A tryptophan flanked by acidic residues stood out at the binding site of the target, a DUF3908 domain-containing protein from Lysinibacillus. Facing it was a 63-residue helical minibinder.

Target sequence: MEYSNFKQSVYDGVLDNRGTLNRIIKYVDELLKEDIIAFYAKNLLNQNQTELFYFSSKGIYRVLVNGDSFICHFNNSEIVTKQIQIPQYSNEEHYLKVTFANGESIELNNVEDSNEDWQNEYSRFLKELYLVI

Starting binder: MTEAEEKKLRRLIASLALLLLMMKAEGDKVSEGQARKNAAKAMRMARRIEEYLEEVREAEKNQ

The two are predicted to dock like this:
Amino acid sequence: MEYSNFKQSVYDGVLDNRGTLNRIIKYVDELLKEDIIAFYAKNLLNQNQTELFYFSSKGIYRVLVNGDSFICHFNNSEIVTKQIQIPQYSNEEHYLKVTFANGESIELNNVEDSNEDWQNEYSRFLKELYLVI
Amino acid sequence: MTEAEEKKLRRLIASLALLLLMMKAEGDKVSEGQARKNAAKAMRMARRIEEYLEEVREAEKNQ
């Protein structure tokens, strides 16, 4: 989803953890300003722990919601591979794996990262993310 | 309601509210066909919330 739509959903109070999410938005917007190439939200709409991915020209920020606090991890290592698995149907499991020169990896999955209502939209989000990173 | 039930209800409501917010952001830039698909999806999400509230009511009757 677009970062602006995510921010609006936080401001409108439609998500859990509004206070923490609002503090994350303030922190990241000050840190990166306009340097956000892509945004992805893992577990925004399910029971698993919410994790936000900010792709910037300087590297990747992963922000994990942790109750009233958040953990921000920065990886400035070069992407060495990206791979997307695209099944026949948009609500089936799409899998995006990104590996870095430092041996770290990011693994995203439209089924696991969303819920039964959003699997189709998240498949599109993964395909769009694959193209721009 | 338990805390777990309240959390799940809020996440179901968030799912619908986020769809409605994205529909509002798209405005008149989408076709009638896409608008009808989005509306049908919103109705299914609303029905799922109603079904969950019924599940919670039934669980409380069996306590």

That tryptophan, target W118, met S15, L18 and M22 on the binder's first helix. From the second helix, K41, M45 and R48 reached the acidic patch of target E116, D117 and E121. All structures and outcomes here were computed from models of the interface rather than measured. Each variant was made by mutating the incumbent, the best binder so far.

## Variant 1

The A39V + R48K change seemed to help predicted binding. Lysine at 48 preserved arginine's salt bridges to target E116 and D117, while its packing shifted from E116 to D117. Position 39 had no steady target contact before or after. Neither mutation could be credited alone, and both were carried forward.

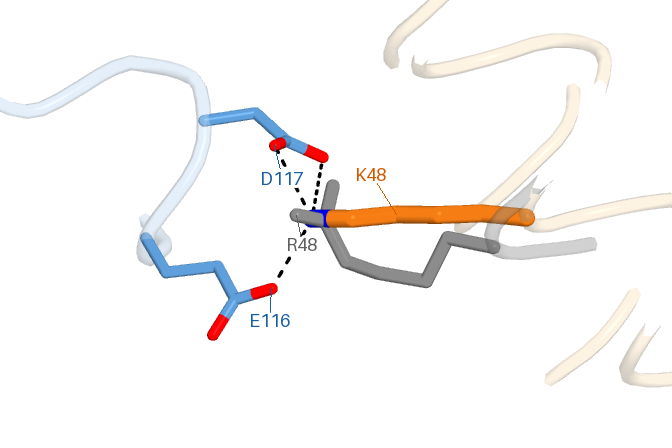
R48K is shown beside target E116 and D117, with the old side chain gray, the new one orange and target residues blue. Here and below, any dashes link polar atoms that lie close in one sampled model; the text goes by what most predictions agree on, which may be fewer bonds.

## Variant 2

Relative to the incumbent, I13R + L19F + A25L made a better predicted binder. L19 had only grazed target W118, whereas F19 packed against W118 and E121. L25 likewise settled against target N5, which alanine had scarcely reached, and position 13 stayed out of contact. The larger hydrophobic side chains plausibly filled spare room, although their effects were not separated. All three mutations were kept.

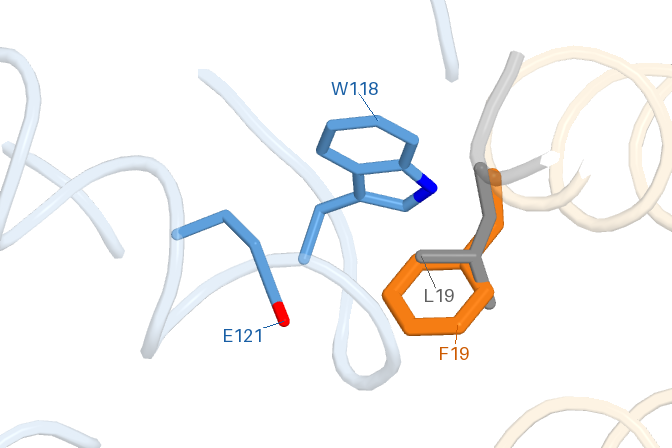
L19F is shown with target W118 and E121.

## Variant 3

In the model, K7G + G27A + M43G strengthened the interface. None of these positions touched the target steadily, before or after. Binder M22 gained packing against target M1 and N5, but the contacts did not reveal how the mutations brought that about. This variant became the incumbent.

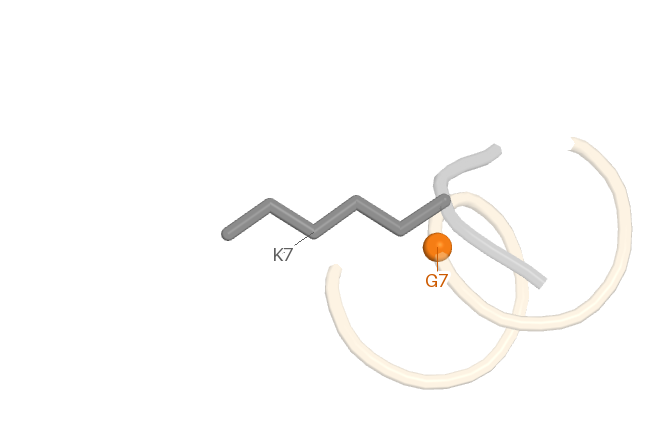
K7G is shown with no target residue near enough to draw.

## Variant 4

Predicted affinity following L18K + L25V turned out far lower. No reliable bound arrangement emerged. In the incumbent, L18 had rested against target L45 and W118, and L25 against target N5 and Q8. Burying lysine's charge among hydrophobic neighbours was probably costly, and the shorter valine may have added to the loss. The incumbent stood.

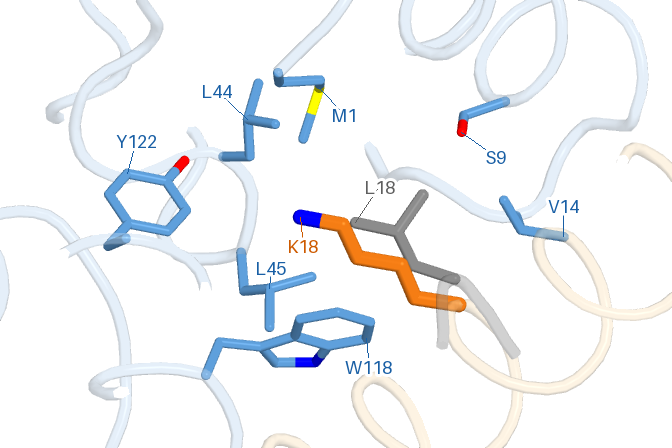
L18K is shown amid target M1, S9, V14, L44, L45, W118 and Y122.

## Variant 5

For R11L + F19N + M45D, computed affinity fell steeply, and the variant was discarded. The binder could not be placed with confidence. Previously, R11 had packed against target N46 and Q47, F19 against target W118 and E121, and M45 against target D117. Aspartate at 45 would have brought like charges together, one possible cause alongside the loss of the arginine and the aromatic ring.

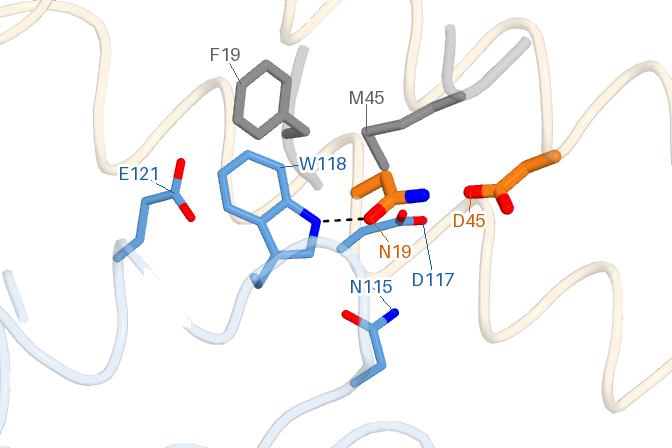
F19N + M45D is shown with target N115, D117, W118 and E121.

## Variant 6

The F19Y + L25M change appeared to hurt predicted binding and was not kept. Tyrosine retained the ring's packing and added a hydrogen bond to target E121, while M25 reached target S4 as well as N5 and Q8. Binder E26 also gained a hydrogen bond to target N5. However, R11 lost its packing against target N46 and Q47, and M22 lost target M1. Those losses may have outweighed the gains, since new hydrogen bonds often merely replace bonds to water.

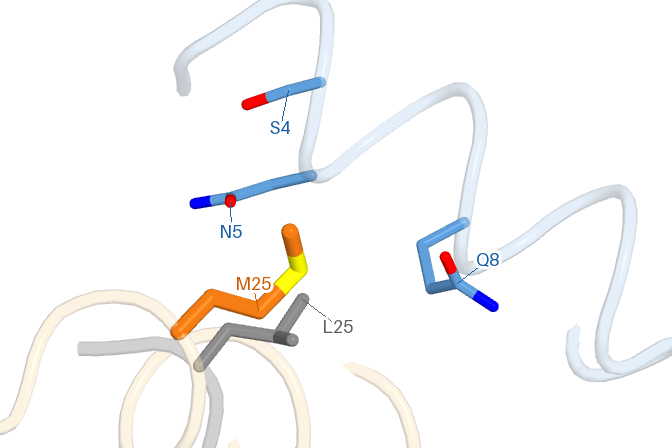
L25M is shown with target S4, N5 and Q8.

## Variant 7

K41H + M45Y made a far poorer predicted binder than the incumbent, which remained. The model found no convincing complex. K41 had formed a salt bridge with target E121 and a hydrogen bond to the backbone of target D117. Histidine, shorter and mostly neutral, probably could not do the same, and tyrosine may have crowded the spot where M45 had met target D117.

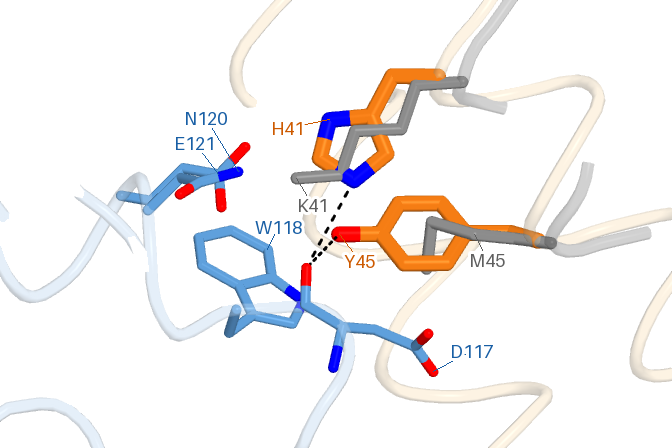
K41H + M45Y is shown with target D117, W118, N120 and E121.

## Variant 8

According to the model, S15E + L21M + K41R greatly weakened the interface. The binding geometry became uncertain, and the variant was dropped. S15 had hydrogen-bonded to target N115 and W118, where a larger, charged glutamate may not have fitted. L21's packing against target Q8 and S9 and K41's salt bridge were also at stake, so the cause was not isolated.

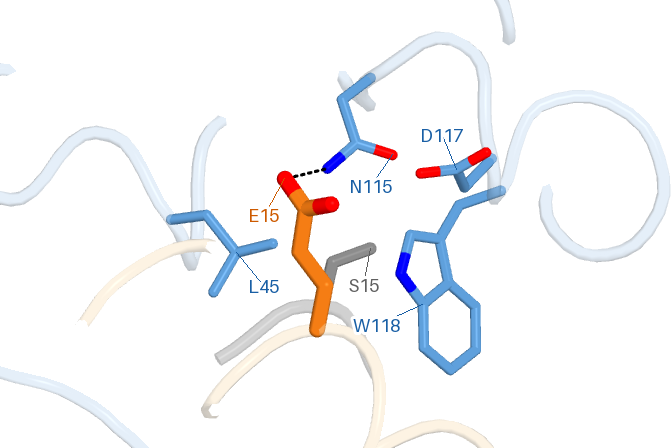
S15E is shown with target L45, N115, D117 and W118.

## Variant 9

Predicted affinity after L12M + F19H + A59R was about unchanged, and the incumbent stayed. Positions 12 and 59 made no steady target contact. H19 only brushed target W118, and M22 lost target M1 and W118, while K41 gained packing against target D117. Phenylalanine's close packing therefore seemed dispensable, at least in this combination.

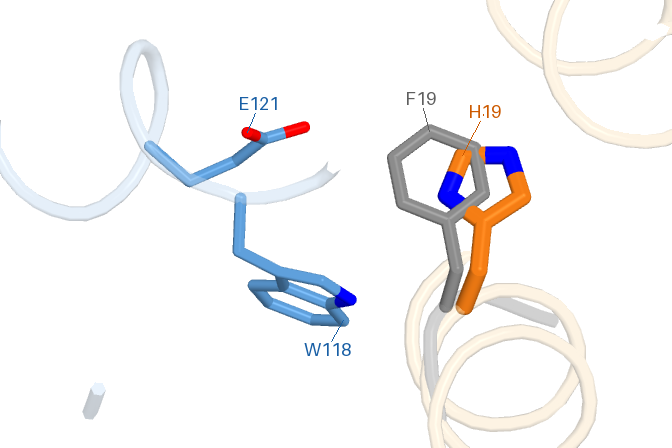
F19H is shown with target W118 and E121.

## Variant 10

For R10Y + F19M + M45I, modelled affinity fell, and the mutations were set aside. Y10 still packed against target D16, but exchanged arginine's salt bridge for a hydrogen bond to that residue's backbone. M19 kept target W118 but lost E121, I45 stayed against target D117, and R11 gained target L45. The missing charge pair was a plausible contributor.

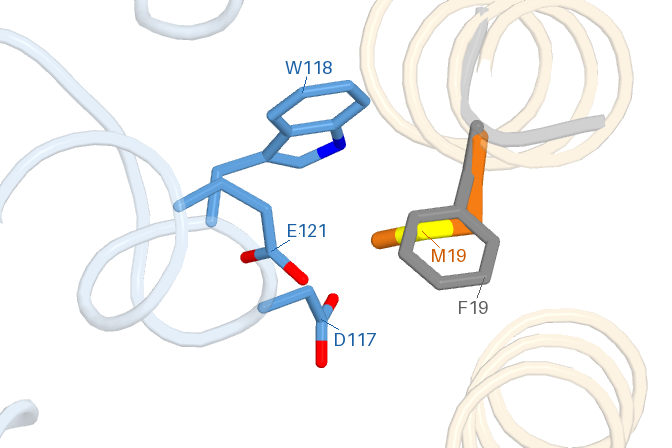
F19M is shown with target D117, W118 and E121.

## Variant 11

The R10Y + L12I + S15V change seemed to hurt badly in the prediction and was rejected. No dependable complex was obtained. Valine lacks the hydroxyl that S15 had offered to target N115 and W118, and tyrosine lacks the charge that R10 had paired with target D16. These losses probably mattered more than replacing L12, which had made no steady contact.

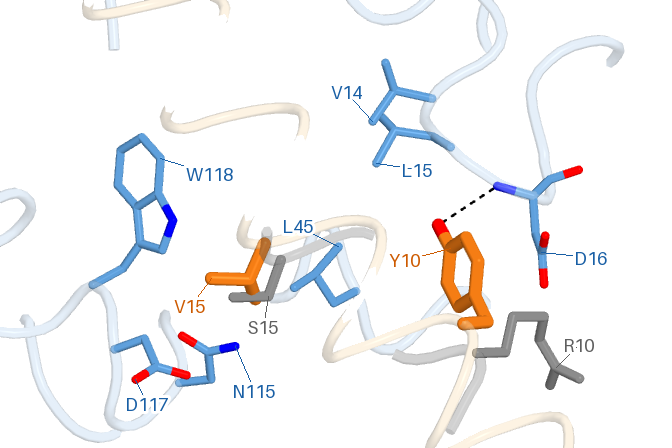
R10Y + S15V is shown with target V14, L15, D16, L45, N115, D117 and W118.

## Variant 12

Compared with the incumbent, F19Q + M45H + K48D gave a much poorer predicted binder and was not retained. Its placement on the target was unresolved. K48 had formed salt bridges with target E116 and D117, so reversing its charge probably turned attraction into repulsion. Polar replacements at 19 and 45 may also have cost packing.

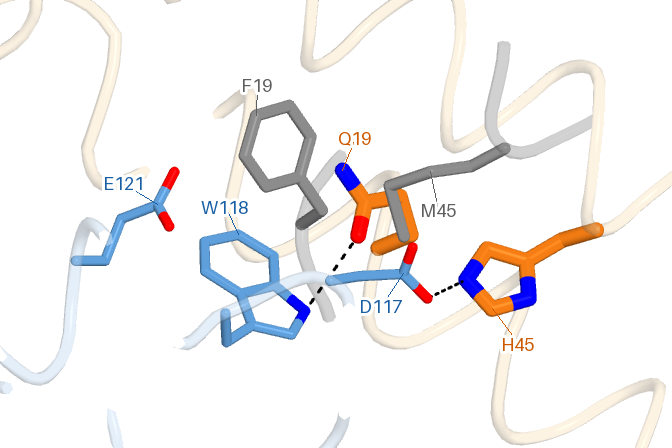
F19Q + M45H is shown with target D117, W118 and E121.

## Variant 13

The model indicated that L18F + L21T + E26S weakened the interface severely, leaving the incumbent in place. The binder sat differently, with F18 touching target L44, S114 and N115 besides L45 and W118. T21 hydrogen-bonded to target S9 but lost Q8, and position 26 remained peripheral. The bulky ring may have forced the shift, its wider contacts reflecting displacement rather than a better fit.

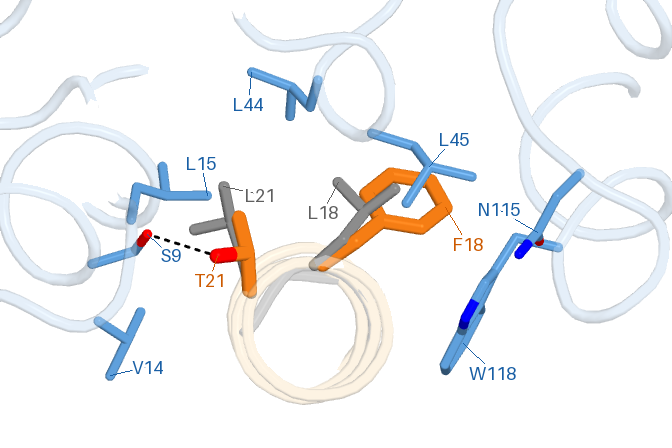
L18F + L21T is shown with target S9, V14, L15, L44, L45, N115 and W118, the old binder overlaid on the new pose.

## Variant 14

Computed affinity following N38D + R47E + L53I came out essentially level. None of these second-helix positions contacted the target steadily in either form. Added negative charge thus appeared tolerable away from the interface. The incumbent was retained.

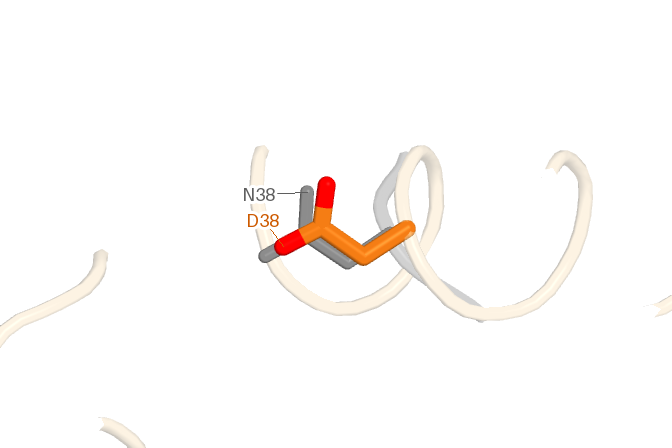
N38D is shown with no target residue close enough to include.

## Variant 15

For R11F + L25R + M45E, predicted affinity dropped sharply, and the variant was discarded. E45 put a negative charge close to target D117. F11 lay against target L45 and N115 instead of N46 and Q47, while R25 hydrogen-bonded to target N5 but lost Q8. Although L21 and M22 gained packing, S15 lost its hydrogen bond to target N115 and its backbone bond to target W118, and L18 lost target L45. Repulsion and a disturbed centre probably both contributed.

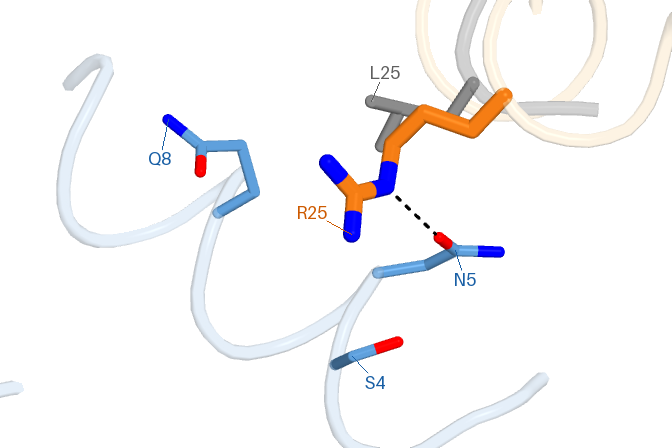
L25R is shown with target S4, N5 and Q8.

## Variant 16

The R10L + L25P + K48H change appeared to harm modelled binding and was not adopted. L10 lost touch with target D16, and P25 with target N5 and Q8. H48 replaced its predecessor's salt bridges with packing against target E116 and a hydrogen bond to D117. M22 traded target M1 and N5 for F125, and R11 gained target L45. The new contacts apparently did not repay the lost charge pairs and packing.

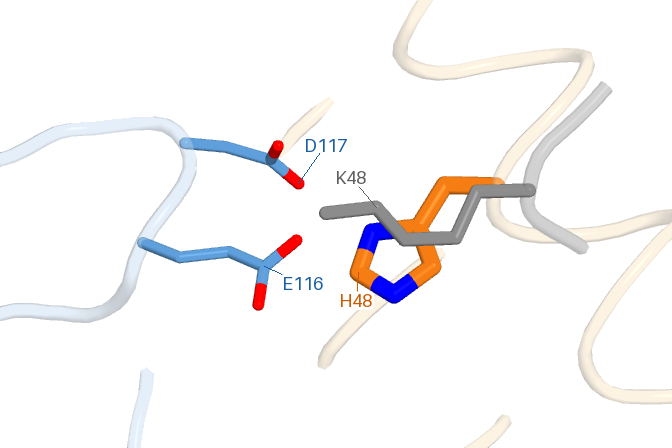
K48H is shown with target E116 and D117.

## Variant 17

Relative to the incumbent, A17P + L21M + M45L made a far weaker predicted binder. No trustworthy pose was found. A17 had packed against target V14, L21 against target Q8 and S9, and M45 against target D117. Proline cannot donate a backbone hydrogen bond and may have distorted the first helix mid-interface, although its effect was not isolated.

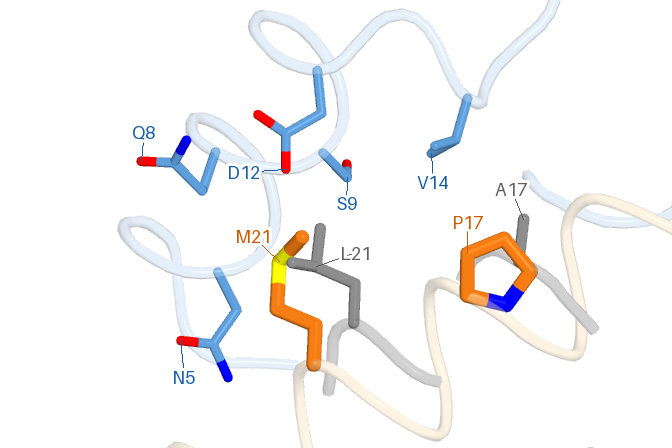
A17P + L21M is shown with target N5, Q8, S9, D12 and V14.

## What the predictions favored

The best design was variant 3, carrying K7G + I13R + L19F + A25L + G27A + A39V + M43G + R48K. Its interface was confidently predicted and ranked far above that of the starting binder.

Final binder: MTEAEEGKLRRLRASLALFLLMMKLEADKVSEGQARKNVAKAGRMARKIEEYLEEVREAEKNQ

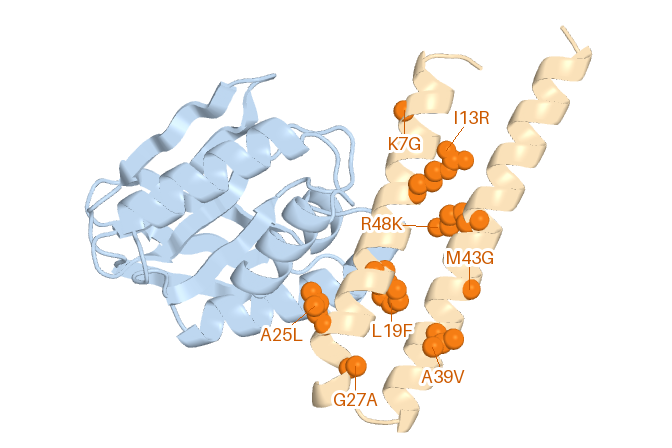
The final complex is shown with the target pale blue, the binder pale orange and side chains that differ from the start as orange spheres.

Because mutations came in groups, the preferences at single positions remained inferences. At the centre, the predictions favored a small hydrogen-bonding serine at binder position 15, facing target N115 and W118, and leucine at 18, against target L45 and W118. Phenylalanine suited 19, although histidine was tolerated in one combination. Nonpolar A17, L21, M22 and L25 covered the target's N-terminal region, while R11 lay against target N46 and Q47.

Around this centre, the predictions favored positive side chains opposite the target's acids: R10 for target D16, K41 for target E121, and K48 for target E116 and D117, with neutral M45 alongside. They disfavored variants that put acids at 45 or 48, charge or extra bulk at 18, larger residues at 15 or proline in the first helix, or that removed the positive charge at 10, 41 or 48.